Minibinder design against a GIY-YIG domain-containing protein from Halobacteria

Target sequence: MLSDKLREIPVDTQGVYCLFDLDGNAAYAGKSSDLRSRLRQHFIRQDSSVASYGRLDIWDISHFHWWEAESYDRAEDFLLDYYSPYLNFKSDLETPNGSSPIGFENPDGVVHLIDEEEREFRSQPYNRTKQKIDHISRMVDKIKLAGHSDNTKRTLYEHQRILRNNIDEFLGVKQPEDQSDLQDYTE

Starting binder sequence: MTVEELARYSEEELYQKFYRWVKRVYARLGFDPTEEEIEEDAQFFLNLFLSMSPEERLRWFLADGIHQ

In silico complex, binder last:
């Protein structure tokens, strides 16, 4: 199933990719001289309780975009600047000079990792909320064991922001800055 | 298992353990990989393992059952 989806990328394709979660957020972007192998290795690595620290939960990802690029180091810099994916480290988010070698809204391919029925199920607010709580819990555990940096701080707070949005959807509540009826809950 | 016991495995023995681990993960994820894909990925994860500290290597081996 997943291996068939990855085979939509031609063999030996050099370039960059951006993974999007079930809420449409840019989750992770990267580069490789062989996109198909790189993405396959992300999925294997994600199944590891140790090797996947602070990286990717494949069950959180709905689809990804990929671009073929000879100057993929440079393409990655522009992609990271454009999307600011929440799993990438802040130290990797530097504003590059010049113009992008890729068109962000014109990927060479889009790969959907799950079918529409599965996407609809996993996108239910309860499931999104529970999954994000689990991600944060695992991140806190790893910070306790290994300490933290500005990079791990950024990723944790981005998960907190996403979780708040998930909870708002789950409860059917608008965010406070737009919400005059939050006062109704105090009575 | 101890860090010293883990350090006694040859690279070939470690490769074979990662080869089997990759196959188990593929089965769990519902992948249908080619033999070349399994071999490439096993080598990738062995290289990742060898880049880690001895304590991190042991933690990975035990947590994911890589020794068997």
């Amino acid at each position: 199933m997943l291996s068939d989806k990855l085979r939509e990328i031609p063999v030996d394709t050099q370039g960059v990719y951006c993974l999007f979660d079930l809420d449409g957020n840019a989750a992770y972007a990267g580069k490789s001289s062989d996109l198909r192998s790189r993405l396959r290795q992300h999925f294997i690595r994600q199944d590891s309780s140790v090797a996947s620290y602070g990286r990717l939960d494949i069950w959180d990802i709905s689809h990804f975009h990929w671009w073929e690029a000879e100057s993929y180091d440079r393409a990655e810099d522009f992609l990271l600047d454009y999307y600011s994916p929440y799993l990438n480290f802040k130290s990797d988010l530097e504003t590059p000079n010049g113009s992008s070698p890729i068109g962000f809204e014109n990927p060479d391919g889009v790969v959907h990792l799950i079918d529409e029925e599965e996407r609809e199920f996993r996108s239910q607010p309860y499931n999104r909320t529970k999954q994000k709580i689990d991600h944060i819990s695992r991140m806190v555990d790893k910070i306790k064991l290994a300490g933290h940096s500005d990079n791990t701080k950024r990723t944790l707070y981005e998960h907190q922001r996403i979780l708040r949005n998930n909870i708002d959807e789950f409860l059917g509540v608008k965010q406070p800055e737009d919400q005059s009826d939050l006062q109704d809950y105090t009575e | 298992m101890t860090v010293e016991e883990l350090a006694r495995y040859s690279e070939e023995e470690l490769y074979q353990k990662f080869y089997r681990w990759v196959k188990r993960v593929y089965a769990r994820l519902g992948f249908d990989p080619t033999e070349e894909e399994i071999e490439e990925d096993a080598q990738f994860f062995l290289n990742l393992f060898l880049s880690m500290s001895p304590e991190e290597r042991l933690r990975w081996f035990l947590a994911d059952g890589i020794h068997q």

All structures and binding outcomes here were predicted by modelling, not measured.

Round 1 made the replacement Y26Q in the binder's second helix, where Tyr26 had hydrogen-bonded to the target's Arg40 and rested against both it and Ile44. Predicted binding moved upward, and the variant became the parent sequence. Gln26 kept only the Ile44 contact, which suggested that a bulky ring beside Arg40 cost more than its hydrogen bond returned.

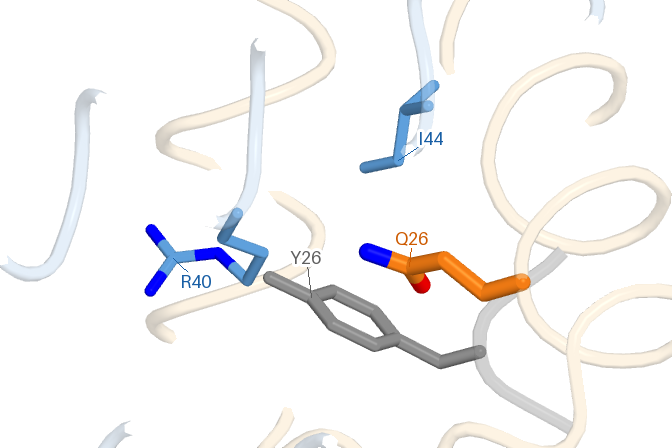
Y26Q beside the target's Arg40 and Ile44, with the old side chain gray, the new one orange and target residues blue. Here and below, any dashes link polar atoms that lie close in one sampled model; the text counts only contacts that most of the models share.

Round 2 tried F45Y in the third helix, where Phe45 lay against the target's Gln41, Ile44 and Arg45. The variant was expected to bind more weakly than the parent sequence and was dropped. Tyr45 hydrogen-bonded to the target backbone at Gln41 and Arg45 but stopped packing on Gln41, so the hydroxyl may have disturbed a close fit.

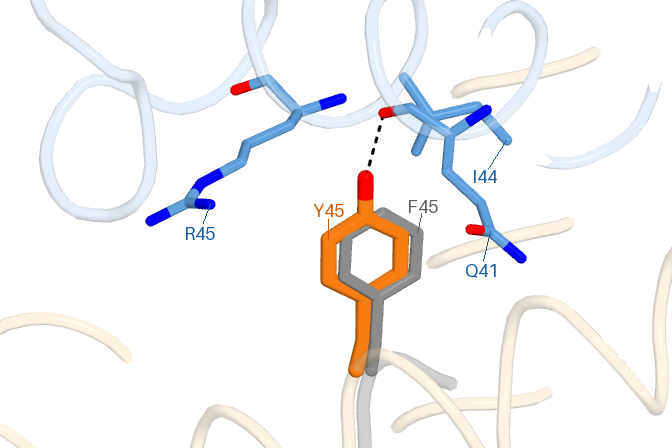
F45Y with the target's Gln41, Ile44 and Arg45.

Round 3 tested E37F, removing a third-helix glutamate that formed salt bridges with the target's Arg7 and Arg40. Predicted binding strength shrank sharply, and the replacement was discarded. Phe37 still leaned on Arg40, but a neutral ring probably could not substitute for a negative charge between these arginines.

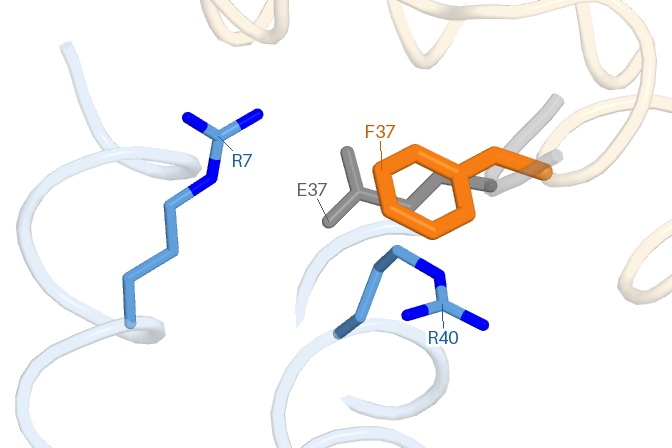
E37F with the target's Arg7 and Arg40.

Round 4 combined F31V/F44V. Phe31, in the loop after the second helix, had touched the target's Leu2, Ser3 and Phe43, and Phe44, in the third helix, its Gln41. The modelled complex appeared less stable, so the parent sequence stayed. Val31 reached only the target's Leu2 and Arg40, while Val44 remained on Gln41. Lost nonpolar surface at either site could have been responsible.

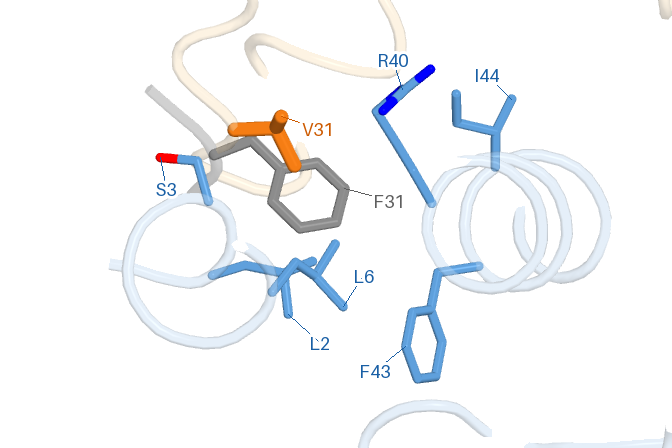
F31V with the target's Leu2, Ser3, Leu6, Arg40, Phe43 and Ile44.

Round 5 paired Q26W/R28H in the second helix. Gln26 had rested on the target's Ile44, and Arg28 had no consistent partner. Predicted binding went downward, and neither was kept. Trp26 pressed on the target's Arg40 and Ile44, and His28 grazed its Trp59. This fitted the idea that large rings were unwelcome at position 26, although His28 may have contributed.

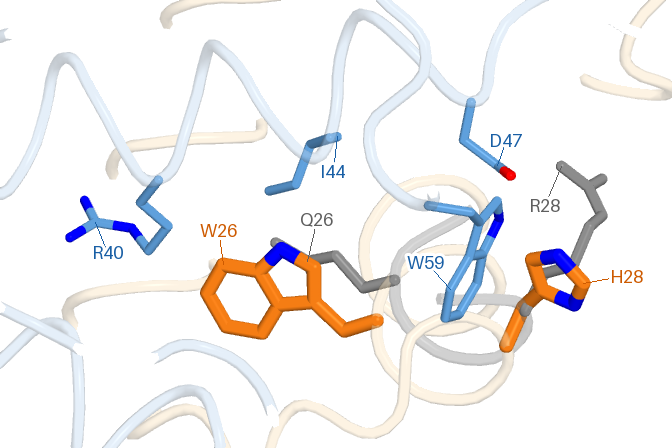
Q26W/R28H with the target's Arg40, Ile44, Asp47 and Trp59.

Round 6 introduced F31I/L48E. Phe31 had contacted the target's Leu2, Ser3 and Phe43, while Leu48, in the third helix, only brushed its Arg45. The variant was expected to bind about as tightly as the parent sequence, which was retained. Ile31 met the target's Leu2 and Arg40, and Glu48 formed a salt bridge with Arg45. That gain perhaps offset the bonds lost from the binder's Asp32 to the target's Ser3 and Arg7, and from its Glu37 to Arg7.

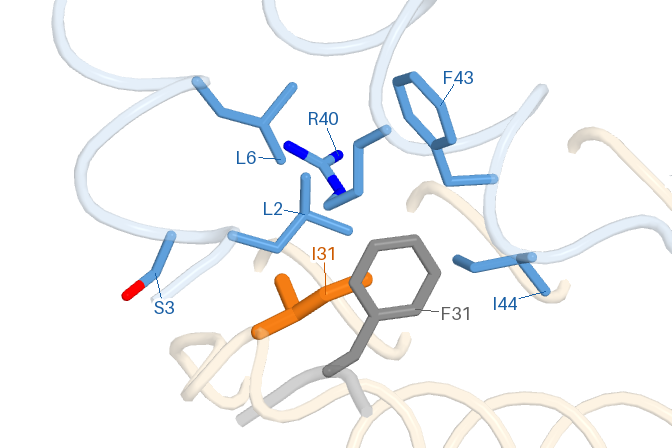
F31I with the target's Leu2, Ser3, Leu6, Arg40, Phe43 and Ile44.

Round 7 made Q26Y/F44Y, where Gln26 had touched the target's Ile44 and Phe44 its Gln41. Computed binding strength declined, and the pair was set aside. Tyr26 regained its hydrogen bond to the target's Arg40, and Tyr44 added one to Arg38. Given round 1, the restored Tyr26 was the likelier liability.

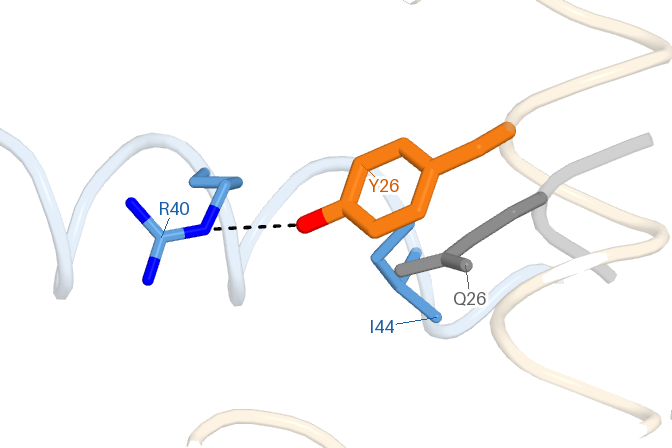
Q26Y with the target's Arg40 and Ile44.

Round 8 tried D32E in the loop, where the backbone of Asp32 hydrogen-bonded to the target's Ser3 and Arg7. The modelled complex appeared about as stable as before, and Asp32 stayed. Glu32 kept the Ser3 bond but not the one to Arg7. A main-chain contact and an unchanged charge plausibly made the extra length unimportant.

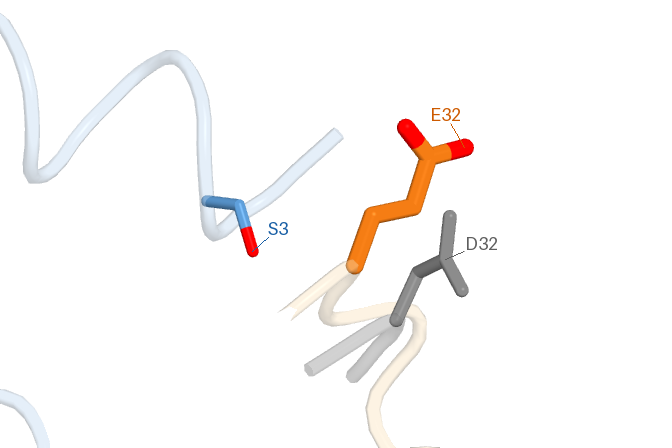
D32E with the target's Ser3.

Round 9 combined L29I/F44Y. Leu29, in the second helix, had only skimmed the target's Phe43 and Ile44, and Phe44 lay on its Gln41. Predicted binding rose, and both replacements entered the parent sequence. Ile29 settled against the target's Phe43, while Tyr44 stayed on Gln41 and hydrogen-bonded to Arg38. Better nonpolar fit and the added bond could each have helped.

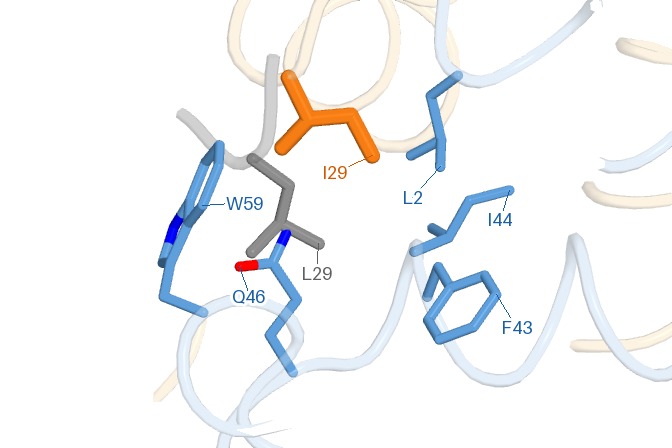
L29I with the target's Leu2, Phe43, Ile44, Gln46 and Trp59.

Round 10 tested E37Y/R59M/W60Y. Glu37 had been salt-bridged to the target's Arg40; in the fourth helix, Arg59 had no regular partner and Trp60 lay against the target's Arg45. The variant was expected to bind far more weakly and was discarded. The binder shifted, bringing Met59 onto the target's Lys142 and Leu145, while Tyr37 and Tyr60 still met Arg40 and Arg45, respectively. Losing the charge at position 37 was a likely cause, as in round 3, but was not isolated here.

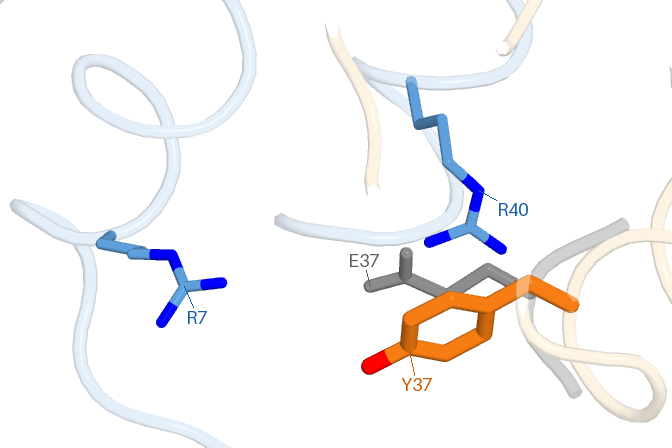
E37Y with the target's Arg7 and Arg40.

Round 11 paired V22I/E40I. Val22, in the second helix, had just reached the target's Ile44. Glu40, in the third, bonded to the target's Ser37 and Arg40 but sat near its negatively charged Asp34. Predicted binding strength grew, and both were carried forward. Ile22 packed against the target's Ile44, while Ile40 only grazed Ser37, Arg40 and Gln41. Closer packing, relief of charge repulsion or both may have outweighed the lost bonds.

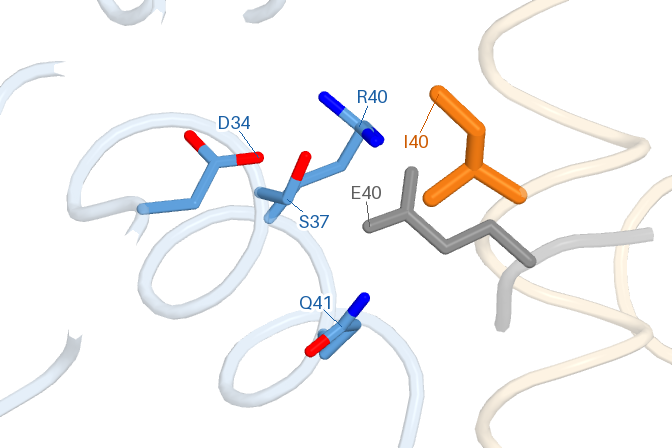
E40I with the target's Asp34, Ser37, Arg40 and Gln41.

Round 12 made V25A/I29V in the second helix, where Val25 rested on the target's Ile44 and Ile29 on its Trp59. The modelled complex appeared less stable, and the parent sequence stood. Ala25 scarcely reached the target's Ile44, and Val29 made only glancing contact with its Leu2, Phe43, Gln46 and Ile58. The shorter side chains probably left this largely nonpolar patch underfilled.

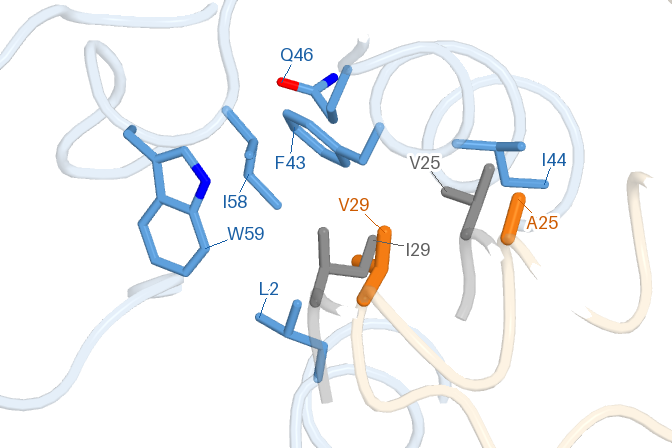
V25A/I29V with the target's Leu2, Phe43, Ile44, Gln46, Ile58 and Trp59.

Round 13 introduced K23A/T34I/E39R. Thr34, in the loop, had brushed the target's Arg7, while Lys23 and Glu39, in the second and third helices, had no lasting target contact. Predicted binding moved upward, and all three joined the parent sequence. None of the new residues consistently touched the target, so their contacts did not explain the gain. Elsewhere, the binder's Arg28 gained a salt bridge to the target's Asp47, and its Glu37 lost one to Arg7.

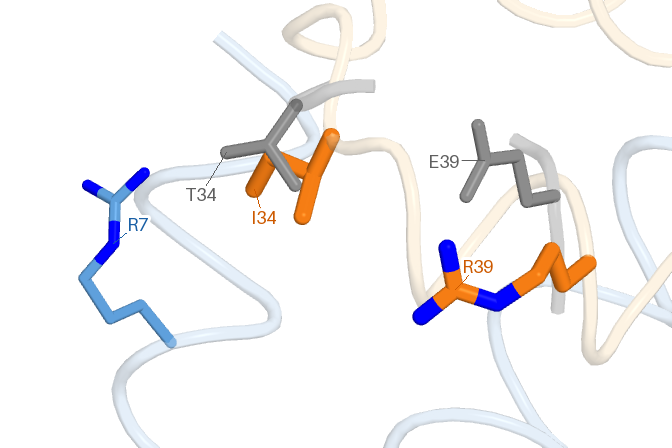
T34I/E39R with the target's Arg7.

Round 14 tried F45Q, replacing the ring that lay across the target's Gln41, Ile44 and Arg45. The variant was expected to bind much more weakly and was not kept. It could not be placed reliably on the target, which suggested that a flexible, polar side chain could not replace this aromatic anchor.

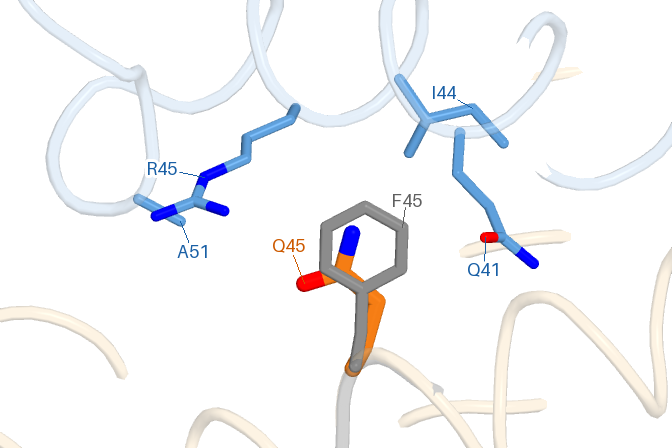
F45Q laid onto the parent sequence's pose, with the target's Gln41, Ile44, Arg45 and Ala51.

Round 15 combined A23K/I29L, both returns to starting residues. Ala23 had no steady partner, and Ile29 touched the target's Phe43, Ile44, Asp47 and Trp59. Computed binding strength fell steeply, and both were dropped. Lys23 made no steady contact either, Leu29 retained only Phe43 and Ile44, and the binder's Tyr44 lost its bond to the target's Arg38. Isoleucine's branching seemed the better fit, though Lys23 could have shared the blame.

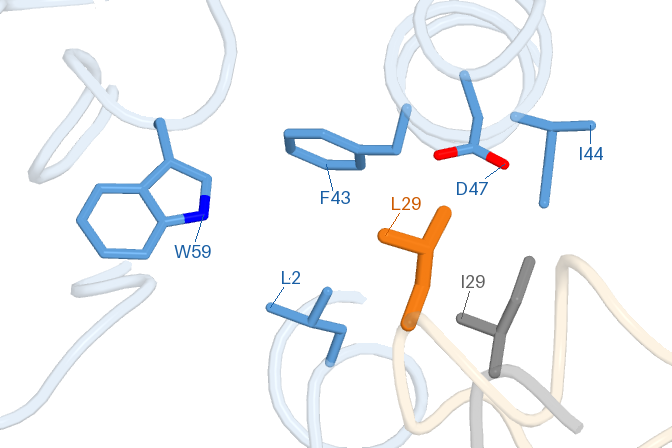
I29L with the target's Leu2, Phe43, Ile44, Asp47 and Trp59.

Round 16 tested D41Q in the third helix. Asp41 had formed a salt bridge with the target's Arg40, hydrogen-bonded to its Gln41 and touched its Ile44. The complex was predicted to be far less stable, and Asp41 stayed. No dependable binding arrangement emerged, probably because the longer, neutral glutamine could not reproduce this network.

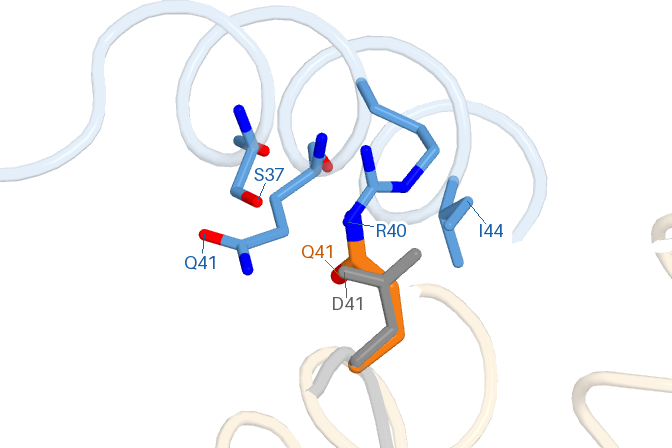
D41Q laid onto the parent sequence's pose, with the target's Ser37, Arg40, Gln41 and Ile44.

Round 17 made Q26L/F45Q/D64S. Gln26 had touched the target's Ile44, Phe45 its Gln41, Ile44 and Arg45, and Asp64, in the fourth helix, had hydrogen-bonded to its Ser48 and Ser49. Predicted binding dropped sharply, and the set was discarded. The binder's position was uncertain, as with F45Q alone, so little could be learned about the other two replacements.

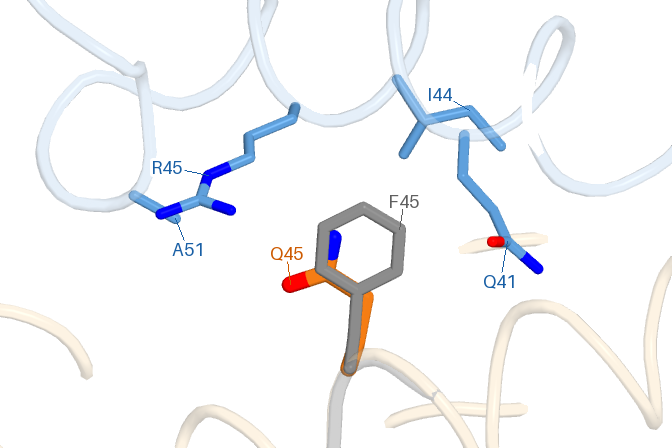
F45Q laid onto the parent sequence's pose, with the target's Gln41, Ile44, Arg45 and Ala51.

Round 18 combined D32E/Y44Q/F45Y. Asp32 had bonded to the target's Ser3 and Arg7, close to its Asp4; Tyr44 had engaged its Arg38 and Gln41, and Phe45 its Gln41, Ile44 and Arg45. The variant was expected to bind far more weakly, and the parent sequence remained. Modelling gave no trustworthy arrangement. Since D32E alone had been tolerated, altering the neighboring rings was the likelier cause.

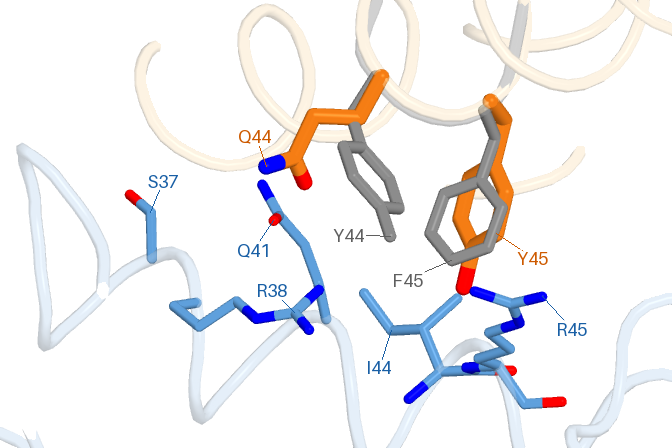
Y44Q/F45Y laid onto the parent sequence's pose, with the target's Ser37, Arg38, Gln41, Ile44 and Arg45.

The best design came from round 13 and carried V22I/K23A/Y26Q/L29I/T34I/E39R/E40I/F44Y. It had a confidently modelled interface and was predicted to bind far better than the starting design.

Final binder sequence: MTVEELARYSEEELYQKFYRWIARVQARIGFDPIEEEIRIDAQYFLNLFLSMSPEERLRWFLADGIHQ

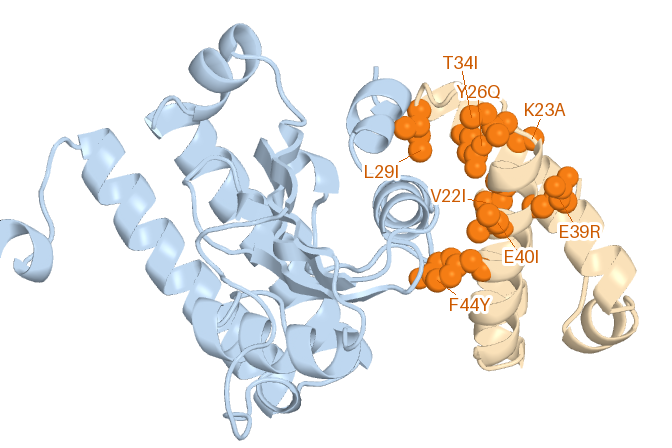
The final complex, with the target pale blue, the binder pale orange and side chains that differ from the start as orange spheres.

Overall, the predictions favored nonpolar cover for the target's Phe43 and Ile44 with acidic partners for its Arg40. On the binder, that meant Phe45 as an anchor, Ile22, Val25, Ile29 and Phe31 around the nonpolar patch, and the charges of Glu37 and Asp41. Glutamine suited position 26, and Tyr44 offered a hydrogen bond to the target's Arg38. The binder's Trp21, Trp60 and Asp64 also engaged the target around Ser48, though none was tested alone.

The predictions argued against neutral residues at binder positions 37 and 41, polar groups at 45 and large rings at 26. On evidence from combined replacements only, they also disfavored shortening both 25 and 29, leucine at 29 and an acid at 40 near the target's Asp34.